Mutating a minibinder against a Streptomyces cyclodipeptide synthase

The binder, a 66-residue miniprotein, covers a mixed surface on a Streptomyces cyclodipeptide synthase. Helices rich in aromatic side chains lie beside loops and strands, with arginines and lysines scattered around them.

Target sequence: MPSEVTSSLTIPKTTSPPSRRRRYKTEIAFVSPVSDRHTFEEHSNCFLGISLENSNFRPIKVRSMVEWISRRFSRCTVLVGDSIHRITLESTRGLCPPEALTEALRLGREFIDEQAHIFDDFRDRTDFTFINCSEVQTSDAYQSYHRALRDYFSQDANFYTSVEAFGRRYHSKHSNGASEAELERRIQMSSDYFLEEFAIFCCLKERGLPVMLYPGSFSTLSEIAAGEHEGAPKELRDLIVVSLKLQGR

Starting binder: LKEAIKRLGFTDQEALDLFDAWVFQRIFPIAWEDLSPKEQELKEYFDDNFPDALFSDNPEEEFRRS

A model of the two together, with the target as the first chain:
């Protein structure tokens, strides 16, 4: 891989001269709970979730979201989904647990190395700081939230069904000859991913970050915000989720 | 949509499979470098023309109605 090609922000998908369609406009798709739709910007702190290997986090799209955030919040924690991505690597690429974790952490470092400059371009308006999911997961608070969420998951059928639904929809369509036992294992792994993710969100909420921004949806969090799953931790019930969409123009 | 899928050389099922992968990319991404150029083009078409589908209760039905 030639170093002269990778020394700039001219990304292979954008090697042609910039076109009019290369800009993206960030818009609010919805806010959960709905009652916060017109007031969430009163908070000065937020966090932005980063998913690795996701097309919504290519540089041009990240820049659109970062610019949108810089106009609305004075501080934004950039939560890099490194460690939790190991679960996807294990379940979909067959990596063993140590190799999956090593690769997930590497991908997280790579995201920061390649894209931190985009966030730095807006430092005059918003203080962007990075934190990895792996760092949050070392805290005692994480262990407590994760334990509570796993207990609730095991004890409440409605929460169990809600958490596993995303992975069940995916793996049912992408079985590729896997046995029923292997499919159930993969579905359980995707549920593990969400339980870890929710515990991390609880940690950030507890640290004073009341608004989560993400270019996608979280059906279980929307249900919680609507008053379902009352056994979920208070921090998760009180979290404001702003789902962003990116419109190419 | 159906005209765009045909112009790019995909069957309806191939396009639906990519659409599903795009919908599920929150935790089940396909690495950009693993996509063929035509698959990359179709994924960008989804980004540009169906951004609301990421939030739909039934994205497969939205795909089929297009």

The structures are predicted, and each outcome is computed from the modelled interface rather than measured. Every mutation is in the binder and is made on the running best, initially the starting design.

1. R26H changes an arginine in the binder's second helix that lies against target F194, Y214 and F218 and forms a salt bridge with E197. The variant ranks worse. Histidine keeps the aromatic neighbours but offers E197 only a hydrogen bond, so the lost charge pairing is a plausible cost. Binder L54 also loses its backbone hydrogen bond to target S217.

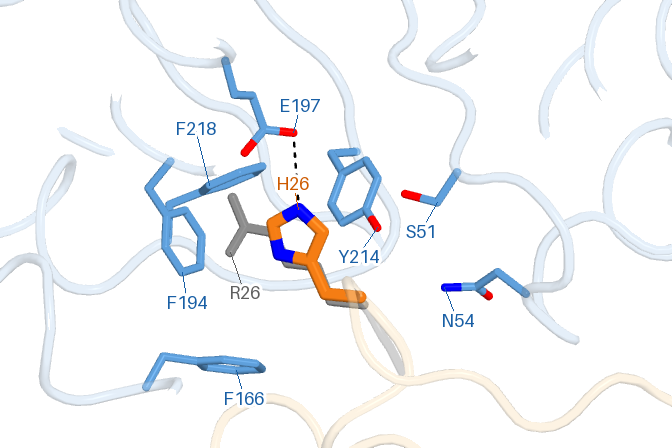
R26H beside target F194, E197, Y214 and F218, with the old side chain gray, the new one orange and target residues blue. Each close-up shows one of several predicted models, with close polar atoms joined by dashes; the discussion ignores those that don't recur across predictions.

2. E44H replaces a third-helix glutamate that pairs with target R58. The modelled interface deteriorates sharply, and the binder can no longer be placed reliably. Removing a negative charge beside an arginine is the likely trouble.

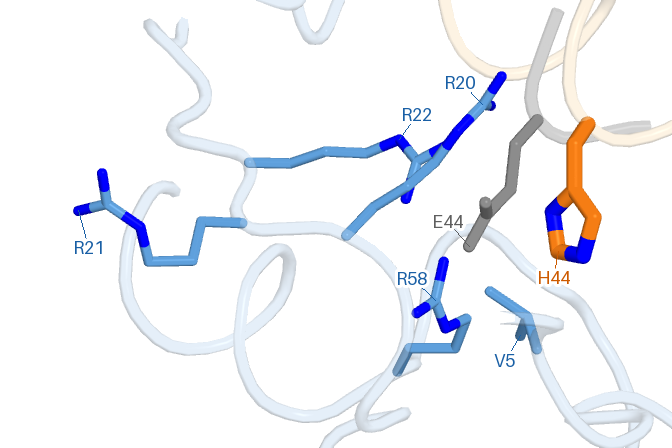
E44H with target R20, R21, R22 and R58.

3. D20N+F24H+D52E alters two aspartates, salt-bridged to target K173 and K245 respectively, and a phenylalanine resting against target F166, R169 and Y170. Predicted affinity decreases. The binder's position becomes uncertain, and although lost charge at 20 or a more polar ring at 24 could be responsible, the three mutations cannot be separated.

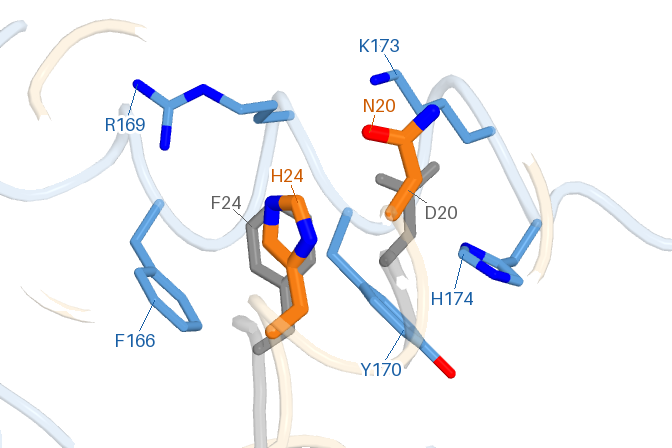
F24H and D20N near target F166, R169, Y170 and K173.

4. D20T puts threonine in place of the second-helix aspartate that pairs with target K173. The predicted effect is negative. There is no trustworthy placement to inspect, but a neutral side chain cannot keep the salt bridge, which may matter in this background.

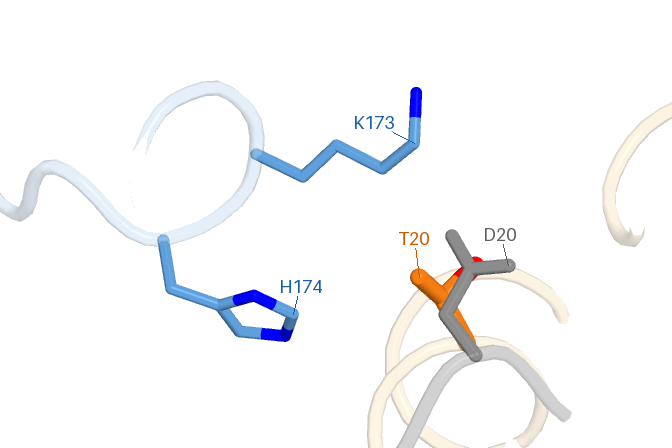
D20T beside target K173 and H174.

5. D20T+A31P combines that replacement of K173's partner with a change to a loop alanine that grazes target E53 and R93. The ranking is essentially unchanged, so the starting design remains the running best. T20 only brushes target K173 and H174, while P31 settles against R93. Set beside trial 4, this suggests that proline offsets the cost of threonine.

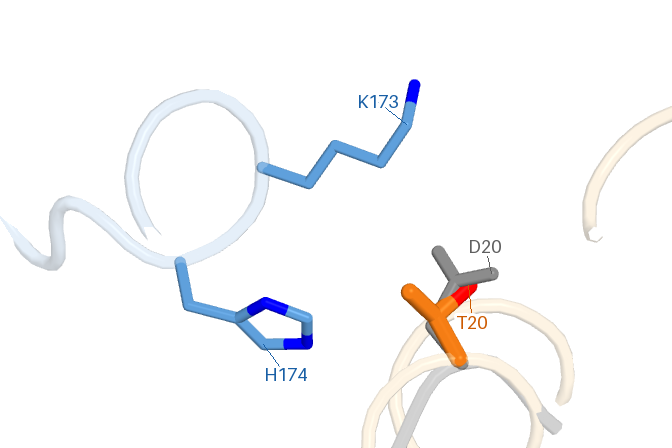
D20T with target K173 and H174.

6. Q25Y+R26V changes neighbours in the second helix. Q25 hydrogen-bonds to target N54 and S55, and R26 pairs with target E197 among the aromatic rings. By the model, this variant is far less likely to bind, and its docking is unreliable. Valine is probably too short and nonpolar to reach and satisfy E197, and tyrosine may not fit glutamine's place, but neither is tested alone.

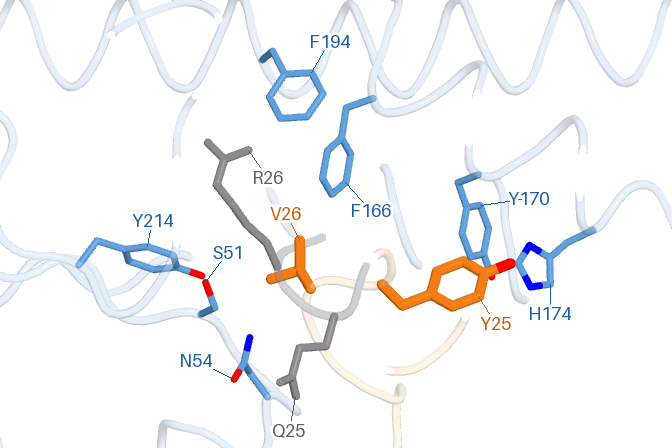
R26V and Q25Y, laid onto the earlier design's pose, near target N54, F166, F194 and Y214.

7. D48A+D52S+F55H acts on the third helix. The backbone of D48 hydrogen-bonds to target Q247, D52 pairs with target K245, and F55 nestles among target A29, F30, G216, S217, S243 and K245. The design ranks much worse and yields no dependable complex. Losing acids near a basic surface and making a well-packed ring polar could both contribute.

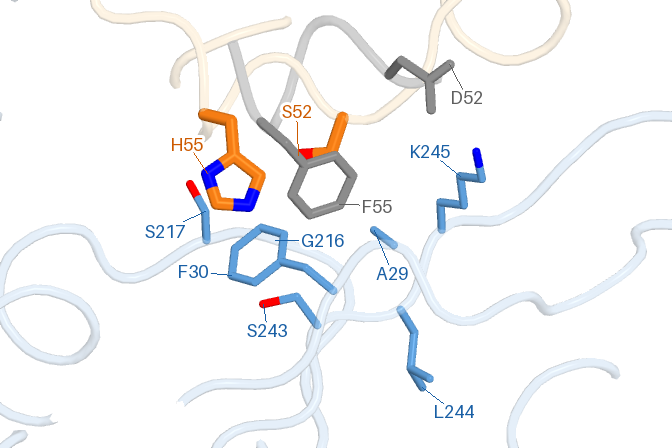
F55H and D52S, laid onto the earlier design's pose, near target A29, F30, S243 and K245.

8. E44D+L54M shortens the acid paired with target R58 and replaces a leucine whose backbone hydrogen-bonds to target S217. The modelled interface improves, making this the running best. D44 bridges target R22 as well as R58 and hydrogen-bonds to Y24, whereas M54 only skims target N56, P215 and G216. Binder D47 also gains contacts with target Y24 and G248. Closer engagement of this basic edge may explain the gain, though neither mutation can claim it alone.

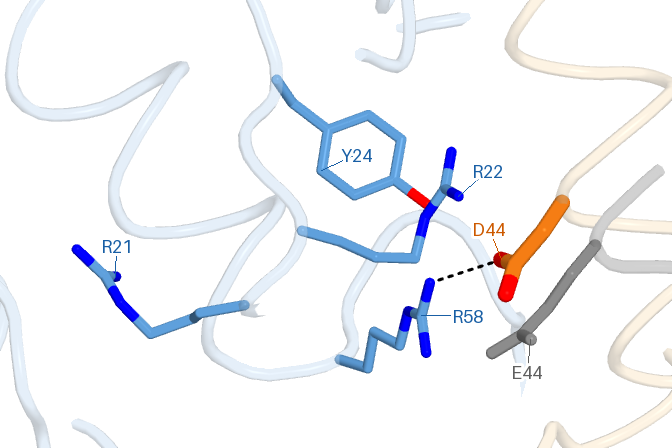
E44D among target R21, R22, Y24 and R58.

9. D20T+R26H+K43Y changes the partners of target K173 and E197, along with a third-helix lysine that now sits near the like-charged target K61. Predicted affinity increases greatly, and all three mutations are carried forward. T20 rests against target Y170 and H174, H26 keeps the aromatic contacts and hydrogen-bonds to E197, and Y43 lies against target S55. Since D20T and R26H each ranked worse alone, relief of charge repulsion by K43Y is an attractive explanation. That mutation is never isolated, however, and the background has changed too.

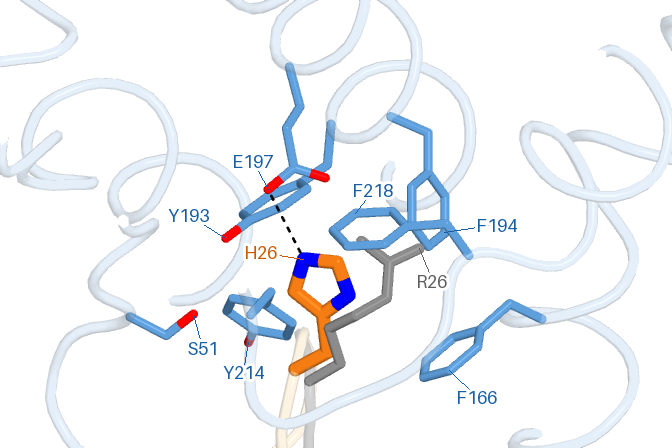
R26H among target F166, F194, E197, Y214 and F218.

10. P51R replaces a third-helix proline that lies against target K245 and Q247. The predicted effect is strongly negative. Arginine finds a salt bridge with target E27 but brings its positive charge close to K245, and farther away binder Q25 loses some of its hold on target N54 and S55. Repulsion and a disturbed fit probably outweigh the new pairing.

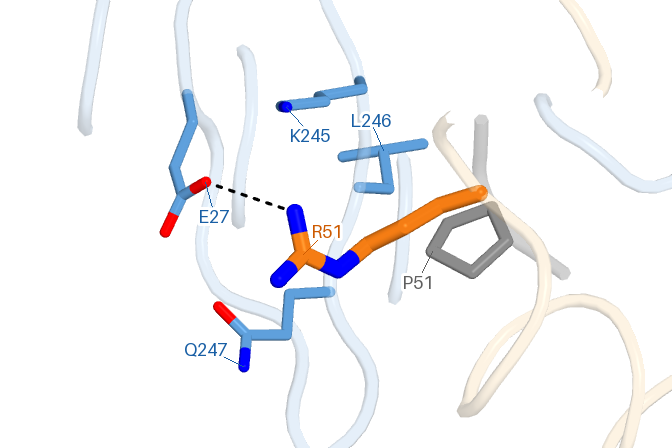
P51R with target E27, K245 and Q247.

11. A31P changes the loop alanine, which in the running best contacts target E53. This variant ranks better and becomes the running best. Proline keeps E53 and adds target R93, although binder T20 slips off target Y170. The ring probably supplies extra packing and may steady the loop, consistent with trial 5.

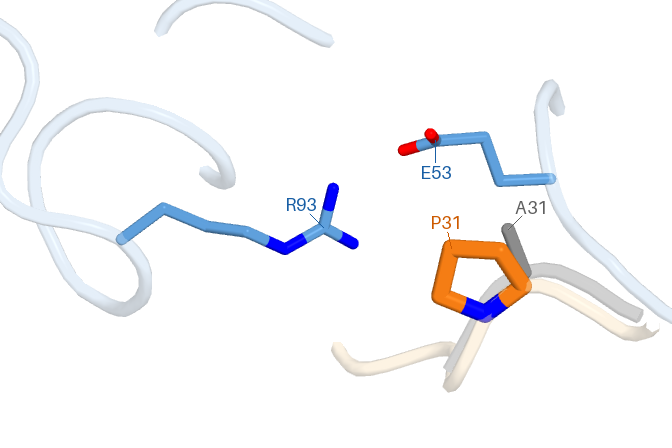
A31P beside target E53 and R93.

12. W22Y+D44E+F50L changes a second-helix tryptophan that grazes target S55, the aspartate bridging target R22 and R58, and a third-helix phenylalanine with no persistent target contact. Predicted affinity holds about level. E44 retains both salt bridges, while Y22 and L50 stay largely clear of the target, so the main interactions appear preserved.

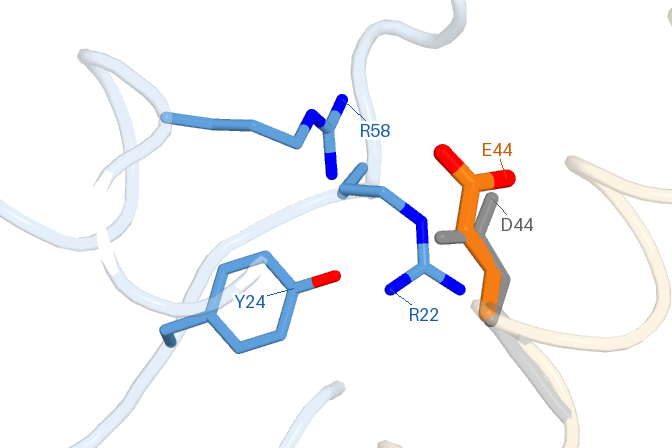
D44E with target R22, Y24 and R58.

13. D44E alone lengthens the acid paired with target R22 and R58. The modelled interface is no better or worse to speak of. Glutamate keeps the R58 salt bridge and still touches R22, without the charge pairing. Together with trial 2, this suggests that charge matters more than length here, and it cautions against crediting E44D alone for trial 8.

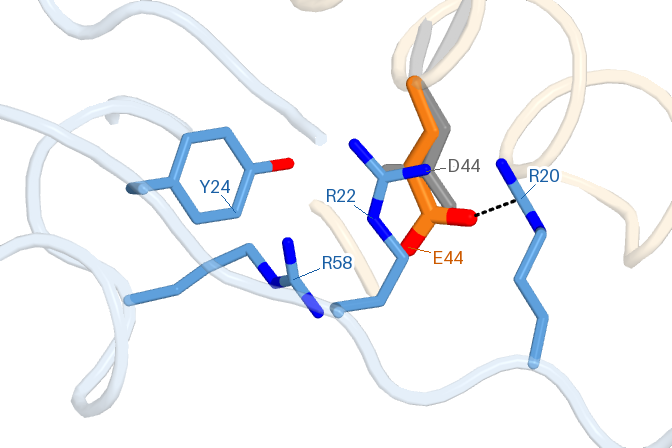
D44E near target R20, R22, Y24 and R58.

14. W22Y+D44E changes the tryptophan at the fringe of target S55 and the aspartate engaging target R22 and R58. The variant ranks about level with the running best. Y22 has no lasting contact, and E44 again bridges R58. Binder M54 gains contacts with target G216 and S217 while P51 loses target K245, shifts that seem to have little net effect.

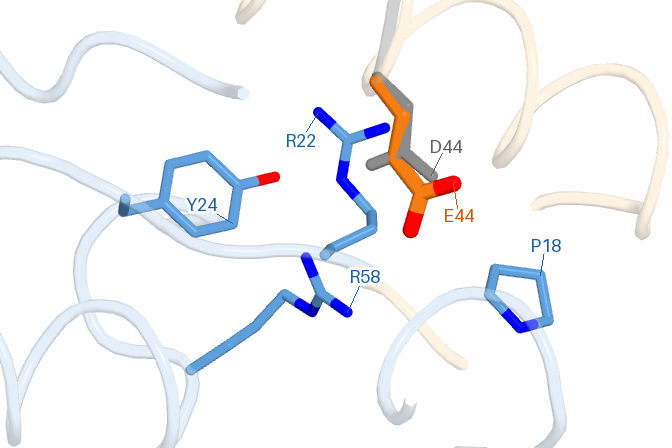
D44E near target P18, R22, Y24 and R58.

15. W22Y by itself puts a smaller aromatic ring where tryptophan lightly meets target S55. The predicted effect is neutral. Tyrosine makes the same glancing contact, so this position probably contributes little to the interface.

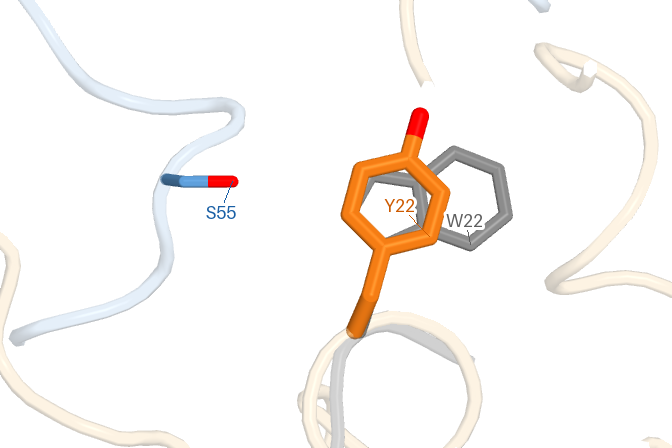
W22Y beside target S55.

16. N49H replaces a third-helix asparagine that makes no regular contact with the target. By the model, binding is about as likely as before. Histidine also stays out of reach, which presumably explains the indifference.

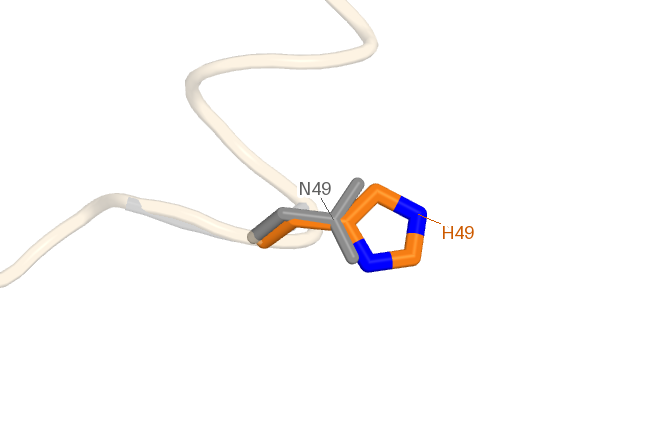
N49H, with no target residue close enough to be drawn.

17. W22Y+D44E+N49H combines changes to the residue grazing target S55, the partner of target R22 and R58, and the asparagine lying off the interface. The ranking hardly moves. E44 holds its bridge to R58, and neither Y22 nor H49 engages the target consistently. Mutations that are neutral separately appear to stay neutral together.

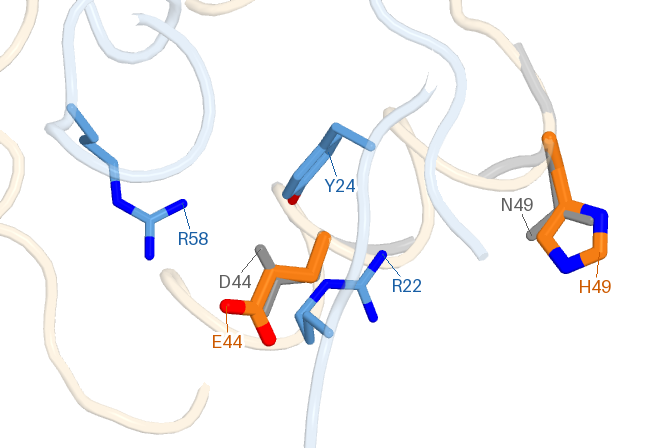
D44E and N49H, with target R22, Y24 and R58.

The overall best is the design from trial 11, carrying D20T+R26H+A31P+K43Y+E44D+L54M. It ranks far better than the start, and its interface is predicted with confidence.

Final binder: LKEAIKRLGFTDQEALDLFTAWVFQHIFPIPWEDLSPKEQELYDYFDDNFPDAMFSDNPEEEFRRS

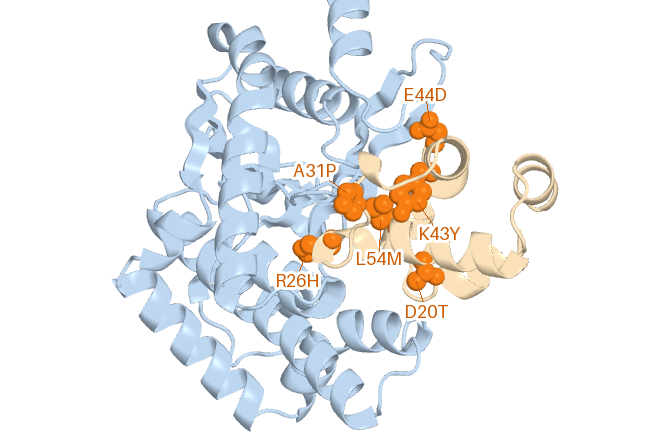
The final complex, with the target pale blue, the binder pale orange and side chains that differ from the start shown as orange spheres.

The predictions favor a binder that covers the target's aromatic helices with hydrophobic side chains and meets its basic edge with acids. Binder F24, I27 and F28 gather around target F166, with Y170, Y193 and F194 alongside, while binder F55 sits by target A29 and F30. Binder Q25 supplies hydrogen bonds to target N54 and S55. The case for these residues rests mainly on their contacts, since none is mutated alone.

At the edge, the model favors aspartate or glutamate at binder position 44, facing target R22 and R58. Binder D47, D48, D52 and E60 pair with target K61, R22, K245 and K173, respectively. Proline is preferred to alanine at binder position 31, against target E53 and R93. Position 26 appears to suit a side chain that can lie among aromatic rings and offer a polar group to target E197. H26 and T20 are favored only in combination, alongside a neutral Y43 in place of the lysine near target K61. Binder positions 22, 49 and 50 tolerate the substitutions tried.

The predictions argue against histidine in place of the acid at 44, arginine at 51 beside target K245, and the joint replacement of binder Q25 and R26 with tyrosine and valine or of D48, D52 and F55 with alanine, serine and histidine.